User: What is the starting design, and how does it sit on its target?

Target: MKIQIKIKRVYDEPSESDGLRVLVDKFWPRGVKKIDLPYDIWAKGIVPSDVLRQTFHKDIPTRFDEFAKQYAQELRKSEGFHSFIQDLKTRNTDTLTLLYASRFPKTNHALVLQKEIERVLK

Starting binder: DVQLQESGGGLVQAGGSLRLSCAASGSISSINSNGWWRQAPGKEREFVARIWHRRFRLLADSVKGRFTISIDSAENTLALQMNRLKPEDTAVYYCFAIDQKEYWGQGTQVTVSS

Structure prediction before any mutation:
């Protein structure tokens, strides 16, 4: 099964090509009412752990390579990530869009998550 | 588990209207998103419309201005109002619901004669 994995900011306009829309932030995005955010699943079980976030604080953009390695290893050991992947395989969607709030398009956790999902589904 | 059952399909002349309904066995308002897909003979299935949390709506470009999606909480149904129907709208229409699981109806035939 080939599933396209996209990432998109929560503030960007939804598209019919988005497929399954999954929120992957720990906290609700600022400035968006819950009824106004078109998401299907809030996957809190696959966000970076509290320990990992505390280790990197607001330094993720600056220390992205280090963060990405640790987050990927965290996901590979995660029962939450395994369950998410098994659930994804049961669905009829051919596209998954990961929704995130970070303003940094090249150094955010959704990129790491995208790559790990692609690796496991290949 | 949620069970979905479509109704309201049938034969209609071009320019006419139909209203499809999708009844749910559980509370449809508690589901994160609901919508409609369609599949014409020999074609890939095609997105028609979605509604998230009873409020945010997205329609396919091919049906914008003609179709309206809504949730009727009192009747516990998802509805698709289809106006100014065209022969190209001929298809089997399926309702769906998405939260922790995906639920699909069995489909209802819509046929638009020229």
């Amino acid at each position: 099964m080939k599933i396209q994995i996209k990432i998109k900011r929560v503030y960007d306009e939804p598209s019919e090509s988005d497929g399954l829309r999954v929120l992957v932030d720990k906290f609700w995005p600022r400035g968006v009412k819950k009824i106004d955010l078109p998401y299907d699943i809030w996957a809190k079980g696959i966000v970076p752990s509290d320990v990992l976030r505390q280790t990197f604080h607001k330094d993720i953009p600056t220390r992205f390579d280090e963060f990405a390695k640790q987050y990927a290893q965290e996901l590979r050991k995660s029962e939450g990530f395994h369950s998410f992947i098994q659930d994804l395989k049961t669905r009829n969607t051919d596209t998954l869009t990961l929704l995130y709030a970070s303003r940094f398009p090249k150094t955010n956790h959704a990129l790491v998550l995208q790559k790990e999902i692609e690796r496991v589904l290949k | 588990d949620v069970q979905l059952q479509e109704s309201g399909g049938g034969l209609v002349q071009a320019g006419g209207s139909l209203r499809l309904s999708c009844a749910a066995s559980g509370s449809i308002s508690s589901i994160n998103s609901n919508g409609w897909w369609r599949q014409a003979p020999g074609k890939e299935r095609e997105f028609v419309a979605r509604i998230w949390h009873r409020r945010f709506r997205l329609l396919a470009d091919s049906v914008k201005g003609r179709f309206t999606i809504s949730i009727d909480s009192a009747e516990n149904t998802l509805a698709l109002q289809m106006n100014r129907l065209k022969p190209e709208d001929t298809a089997v229409y399926y309702c769906f619901a998405i939260d922790q699981k995906e639920y699909w109806g069995q489909g209802t035939q819509v046929t638009v004669s020229s």

Expert: It is a nanobody, numbered sequentially rather than by an antibody scheme, against uroporphyrin-III C-methyltransferase from Bacteroidales, possibly one domain of it. Every structure and outcome here is computed, not measured.

The binder's Asn32, Ser33, Arg50, Trp52 and Ile98 gather around the target's Asp40. Its CDR2 loop covers target Pro14 to Glu16 and Ile35 to Tyr39, while CDR3 and framework Arg45 meet target Arg91 and Asn92.

User: What is the verdict on mutating the binder's Arg50 to Lys?

Expert: Neutral; predicted binding is flat. Lysine keeps this CDR2 position's salt bridge with target Asp40 and hydrogen bond to the target's Gly19 backbone, so either positive side chain seems to serve. The starting design remains the current lead.

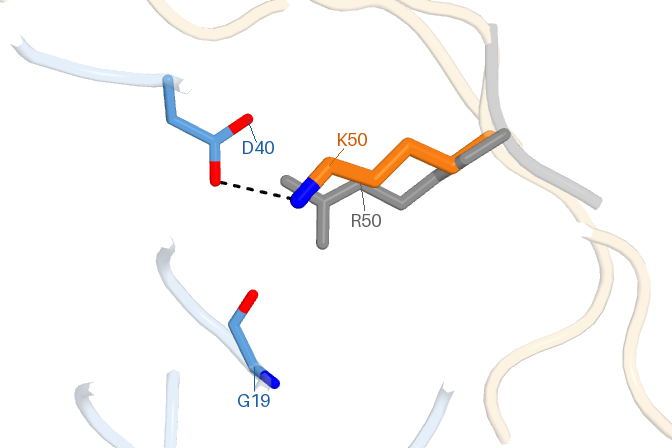
Arg50 to Lys beside target Gly19 and Asp40, with the old side chain gray, the new one orange and target residues blue. Only one of the repeated predictions is pictured each time, with dashes for its possible hydrogen bonds; the text follows the consensus of the predictions, so the two can differ.

User: Do Arg50 to Thr, Leu58 to Val and Lys101 to Ser make the binder less effective?

Expert: Yes, far less, by prediction, and no reliable pose emerges. Threonine cannot form a salt bridge with target Asp40, and valine has less reach toward target Ser15 and Glu16. Lys101 only grazed target Arg91. The trial cannot separate these effects.

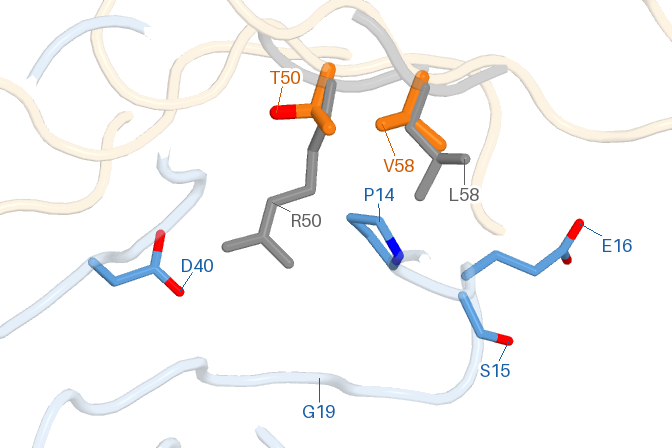
Leu58 to Val and Arg50 to Thr, overlaid on the earlier pose near target Glu16 and Asp40.

User: How would you classify Trp52 to Leu, Arg55 to Gly and Phe56 to Ile?

Expert: Predicted binding is greatly decreased, with no dependable placement. In CDR2, Trp52 lay against target Arg21, Pro38 and Tyr39, Arg55 paired with target Asp36, and Phe56 touched target Pro14 and Pro38. All three shrink, so blame cannot be assigned.

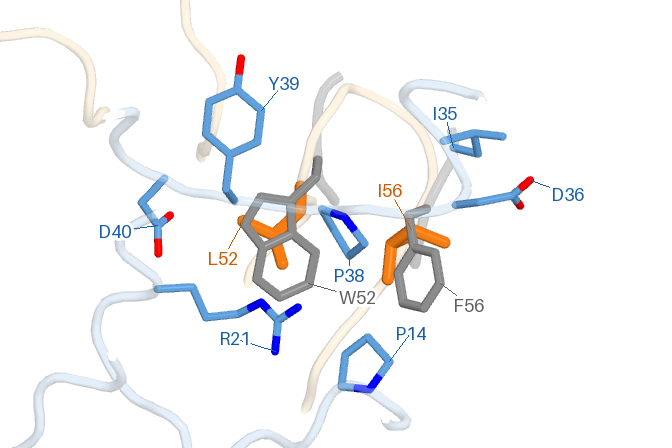
Trp52 to Leu and Phe56 to Ile near target Arg21, Pro38 and Tyr39.

User: What would you expect from Arg50 to Lys, Leu58 to Phe and Glu102 to Ser?

Expert: Expect stronger binding; this becomes the current lead. Phe58 extends leucine's packing on target Ser15 and Glu16 to Pro14, and proline suits an aromatic neighbour. Ser102 in CDR3 trades a hydrogen bond to the target's Asn92 backbone for one to Arg91, while binder Arg45 gains a salt bridge with target Asp94. Lys50 was neutral alone, which points toward the other mutations without separating them.

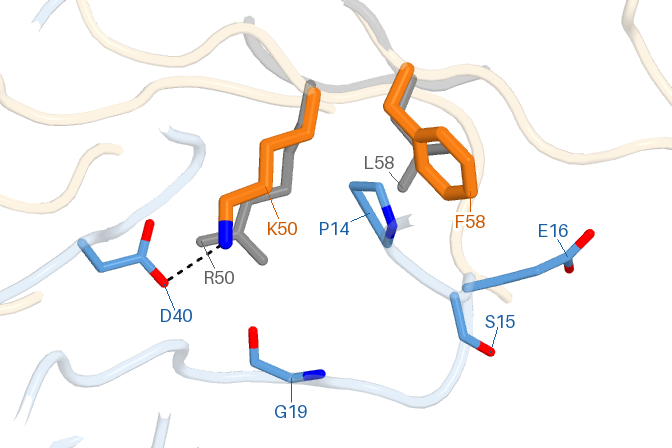
Leu58 to Phe and Arg50 to Lys beside target Pro14, Glu16 and Asp40.

User: With Phe56, Phe58 and Ile98 all changed to Tyr, is binding tighter or looser?

Expert: Much looser in the prediction, which finds no convincing pose. Both phenylalanines touched target Pro14, and Ile98 packed against target Leu20 and Asp40. Added hydroxyls, or the extra bulk at 98, may fit these contacts poorly.

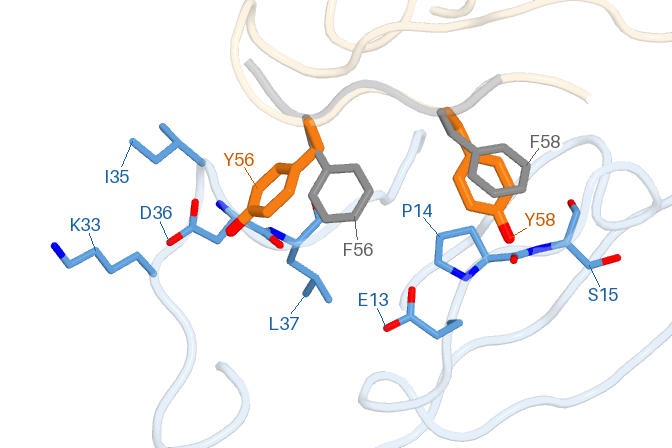
Phe58 to Tyr and Phe56 to Tyr, overlaid on the earlier pose near target Pro14 and Asp36.

User: How does His53 to Asn fare?

Expert: Very unfavourably; predicted binding drops sharply. The CDR2 histidine packed against target Ile35 and Tyr39. Asparagine keeps its hydrogen bond to the target's Leu37 backbone and adds one to Lys34, but loses that packing. The ring apparently matters more than an extra polar contact.

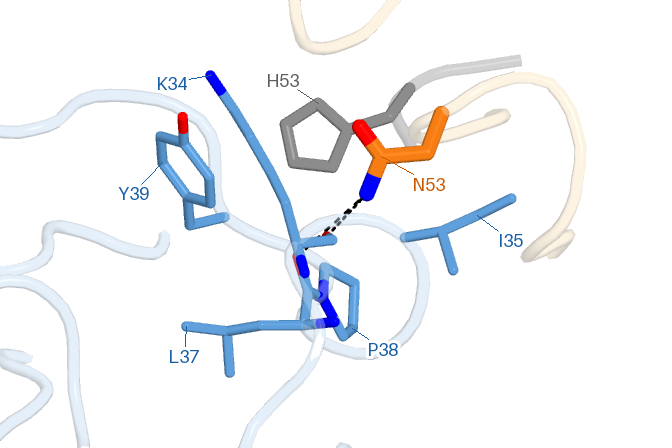
His53 to Asn among target Lys34, Ile35, Leu37 and Tyr39.

User: Do Ser33 to His, Asp99 to Glu and Ser102 to Arg weaken the binder?

Expert: Yes, greatly in the model, leaving its position uncertain. Ser33 hydrogen-bonded to target Asp40, and the other two to target Arg91. Histidine may crowd the first site, and arginine may repel the second.

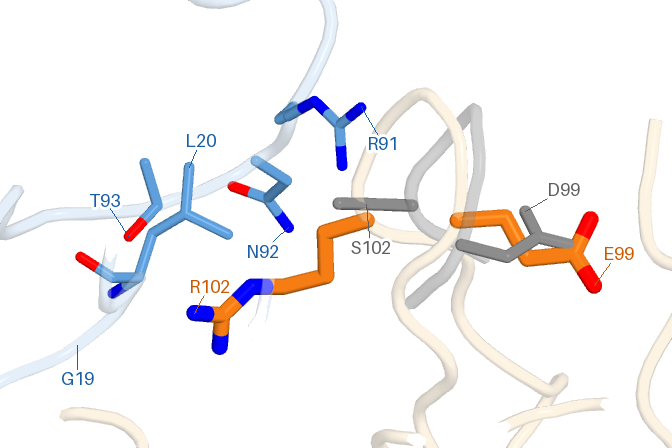
Ser102 to Arg and Asp99 to Glu, overlaid on the earlier pose near target Arg91 and Asn92.

User: Is binding increased, decreased or unchanged by Trp52 to Lys?

Expert: Heavily decreased, as computed, with no trustworthy pose. Tryptophan hydrogen-bonded to target Asp40 while covering Arg21, Pro38 and Tyr39. Lysine could complement the aspartate, but lacks the broad ring and brings positive charge near target Arg21.

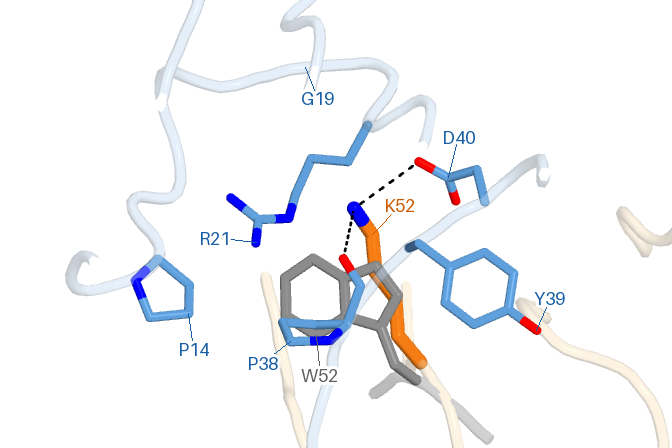
Trp52 to Lys beside target Arg21, Pro38, Tyr39 and Asp40.

User: What should I expect from Asn32 to Lys with Ser102 to Glu?

Expert: Expect far weaker binding, and no settled pose. Asn32 in CDR1 hydrogen-bonded to the target's Asp40 backbone, and Ser102 to target Arg91. Both new charges look complementary on paper, and the old contacts do not explain the loss.

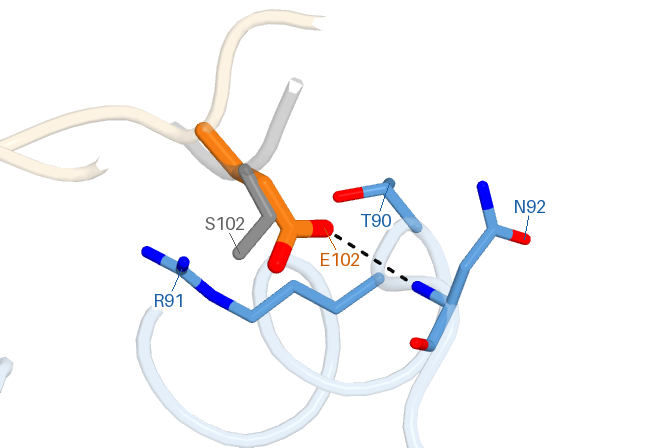
Ser102 to Glu near target Thr90, Arg91 and Asn92.

User: Does Asp99 to Asn bind more tightly or more loosely than the current lead?

Expert: Far more loosely, according to the prediction. This CDR3 residue loses its backbone hydrogen bond to target Arg91, and binder Lys50 loses its bond to target Gly19. Asparagine has nearly the same shape, so aspartate's charge may help position the loop, though the contacts do not show how.

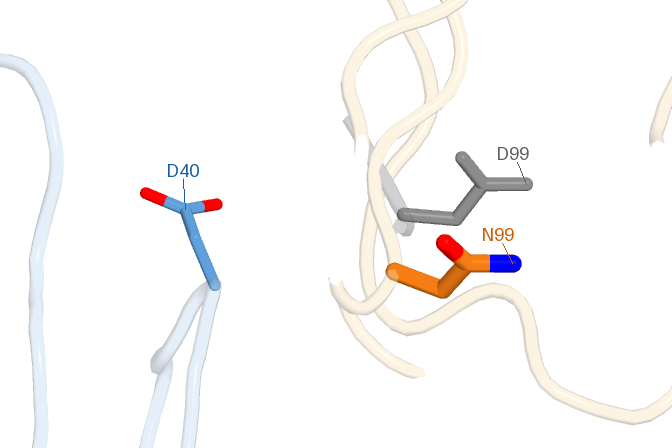
Asp99 to Asn beside target Asp40.

User: What is your verdict on Asn32 to Gln with Gln100 to Asp?

Expert: Favourable; predicted binding goes up, and both enter the current lead. The longer Gln32 moves its hydrogen bond from the target's Asp40 backbone to that of Tyr39 and packs on both residues. Asp100 keeps its backbone bond to target Arg91 and may add attraction to that positive side chain. Neither mutation is isolated.

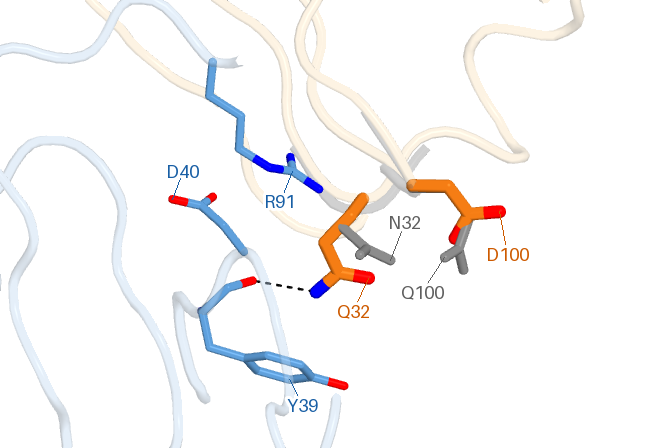
Asn32 to Gln and Gln100 to Asp with target Tyr39, Asp40 and Arg91.

User: Is the binder less effective with Trp52 to Asp, Phe56 to Tyr and Ile98 to Leu?

Expert: Yes, it is predicted to be far less effective, with no credible pose. Aspartate replaces a hydrogen-bond donor to target Asp40 with a like charge. That is a plausible cause, though the other mutations may disturb packing on target Pro38 and Leu20.

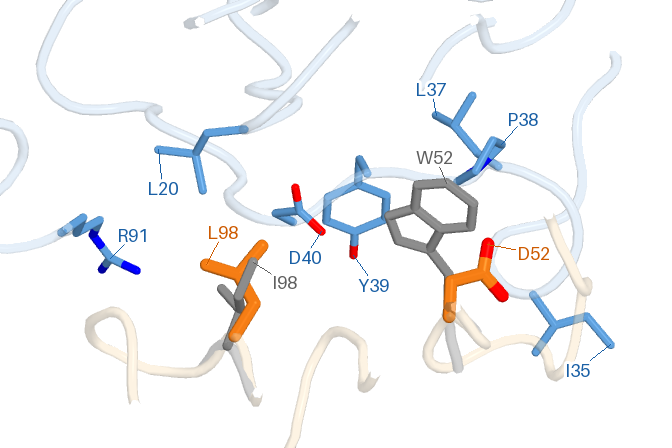
Trp52 to Asp and Ile98 to Leu, overlaid on the earlier pose near target Leu20, Pro38 and Asp40.

User: How do you classify Phe58 to Ser with Ser102 to Asp?

Expert: As a large decrease in predicted binding. Ser58 hydrogen-bonds to the target's Glu16 backbone but gives up the ring's packing along Pro14 to Glu16. Asp102 forms a salt bridge with target Arg91, while binder Arg45 loses target Asn92 and Asp94. The new polar contacts seem not to repay those losses.

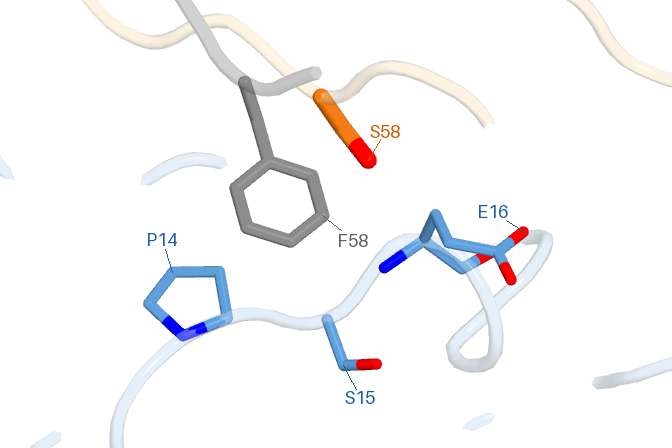
Phe58 to Ser beside target Pro14, Ser15 and Glu16.

User: What would Gln32 to Met and Phe58 to Lys do?

Expert: Expect much weaker binding, with the pose unresolved. Methionine cannot repeat glutamine's hydrogen bond to the target's Tyr39 backbone. Lysine might attract target Glu16, but offers no ring for target Pro14. Either could be responsible.

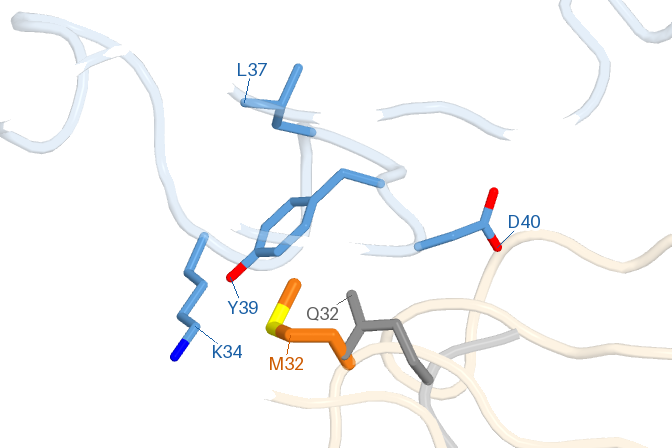
Gln32 to Met near target Tyr39 and Asp40.

User: Do Trp52 to Ser and Ser102 to Glu tighten or loosen binding?

Expert: They loosen it greatly in the model. Of tryptophan's target partners, Ser52 keeps only Pro38. Glu102 forms a salt bridge with target Arg91, but binder Arg45 loses its own with target Asp94, as it did alongside Asp102.

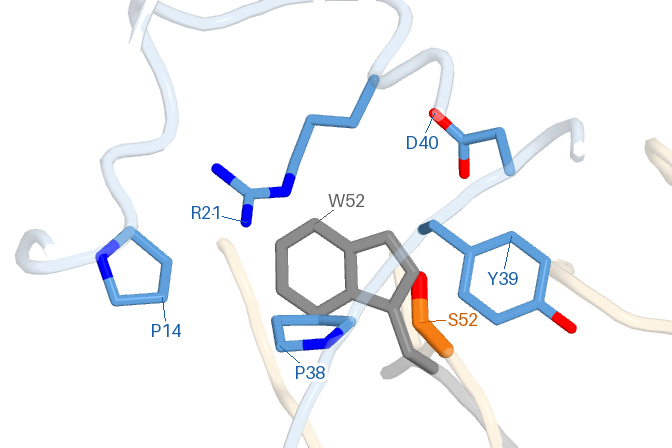
Trp52 to Ser beside target Arg21, Pro38, Tyr39 and Asp40.

User: And the verdict on Lys50 to Tyr, Trp52 to Asp and Phe56 to Ile?

Expert: Strongly unfavourable; predicted binding falls and no reliable pose remains. Target Asp40 loses its lysine and tryptophan partners and is offered a like charge. That could mask whatever Ile56 does near target Pro38.

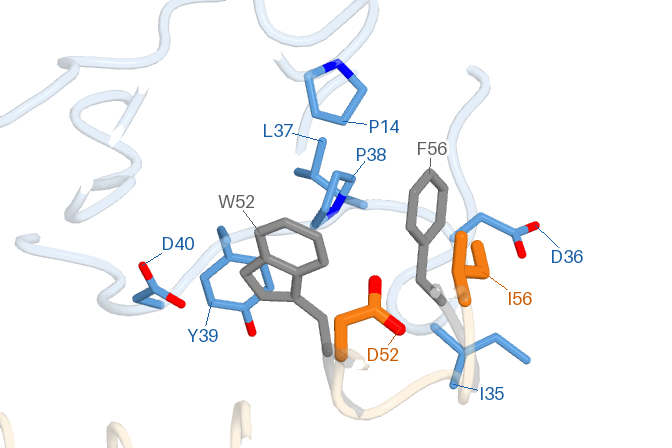
Trp52 to Asp and Phe56 to Ile, overlaid on the earlier pose near target Pro38 and Asp40.

User: Does Phe56 to Ile alone make the binder less effective?

Expert: No, it is predicted to be more effective, and becomes the current lead. Isoleucine lets go of target Pro14, keeps Asp36 and Pro38, and adds Leu37. Binder Arg55 regains its salt bridge with target Asp36, and framework Trp104 meets target Arg91 and Asn92. The compact branched side chain probably fits this stretch better, suggesting that the earlier losses with Ile56 came from the accompanying mutations.

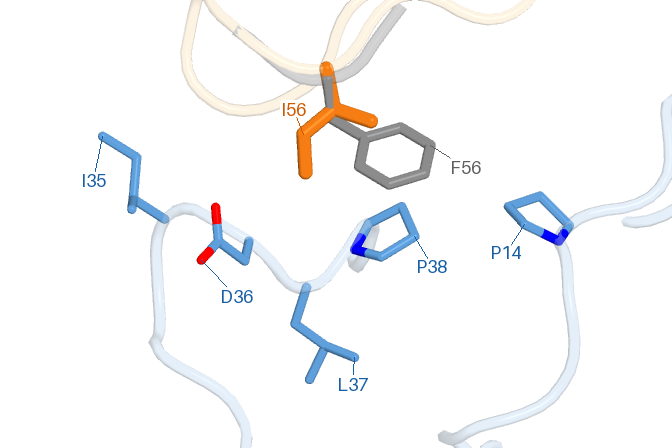
Phe56 to Ile beside target Pro14, Asp36, Leu37 and Pro38.

User: Which way do Trp52 to Ile, Lys101 to Trp and Ser102 to Glu move binding?

Expert: Far down, by prediction. Ile52 still touches target Pro38 and Tyr39 but loses Arg21 and the hydrogen bond to Asp40. Trp101 only brushes the target. Glu102 pairs with target Arg91, and binder Arg45 again loses target Asp94. Hydrophobicity alone seems not to replace Trp52, though the mutations are not separated.

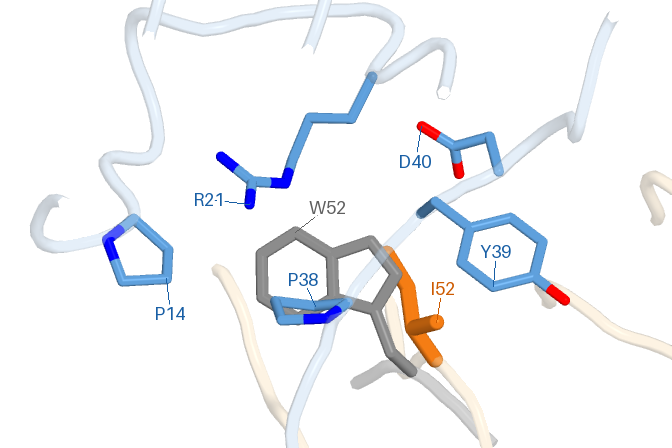
Trp52 to Ile beside target Arg21, Pro38, Tyr39 and Asp40.

User: What do you expect from Lys50 to Asn with Lys101 to Pro?

Expert: Expect far weaker binding and no dependable pose. Asparagine removes the salt bridge with target Asp40. Lys101 hardly touched the target, but proline could distort CDR3, so both are suspects.

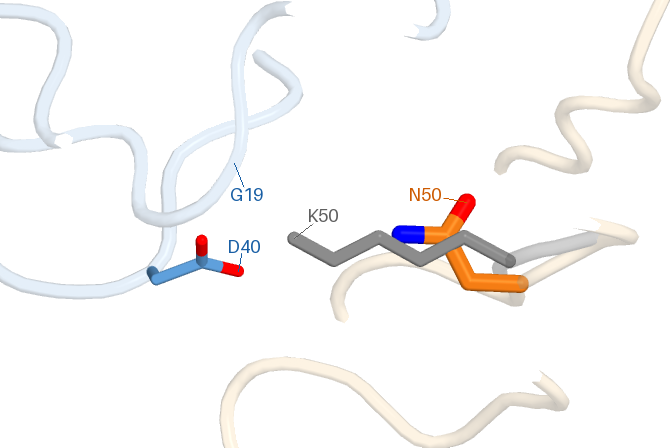
Lys50 to Asn, overlaid on the earlier pose near target Gly19 and Asp40.

User: Which design is best overall?

Expert: The one carrying Asn32 to Gln, Arg50 to Lys, Phe56 to Ile, Leu58 to Phe, Gln100 to Asp and Glu102 to Ser. It is predicted to bind far better than the start, with a confidently modelled interface.

Final binder: DVQLQESGGGLVQAGGSLRLSCAASGSISSIQSNGWWRQAPGKEREFVAKIWHRRIRFLADSVKGRFTISIDSAENTLALQMNRLKPEDTAVYYCFAIDDKSYWGQGTQVTVSS

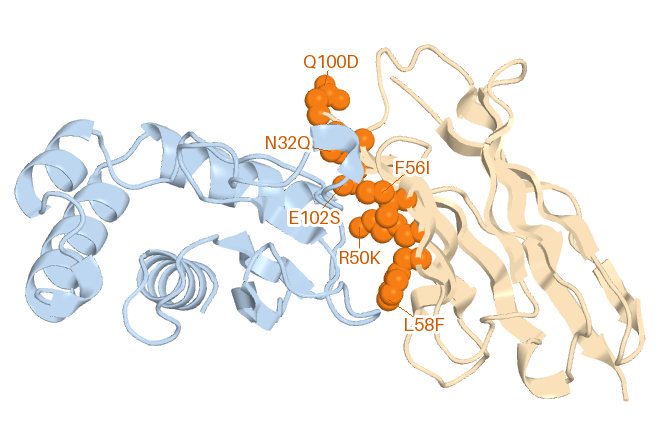
The whole final complex, target pale blue and binder pale orange, with side chains that differ from the start as orange spheres.

User: What does this target want from a binder?

Expert: The predictions favour surrounding target Asp40 with a positive residue at binder position 50, tryptophan at 52, and the polar Gln32 and Ser33. Along target Ile35 to Tyr39, they favour a histidine ring at 53, arginine at 55 and isoleucine rather than phenylalanine at 56. Phe58 covers target Pro14 to Glu16, and Ile98 meets target Leu20. Near target Arg91, they favour aspartate at 99, with Asp100 and the small Ser102 in the best combination, while binder Arg45 reaches target Asn92 and Asp94.

They argue against replacing Trp52, trading His53 or Asp99 for asparagine, and, on evidence from combined mutations only, neutralising position 50 or putting a charge at 102. An added hydrogen bond or salt bridge is a poor predicted bargain here when existing packing is lost with it.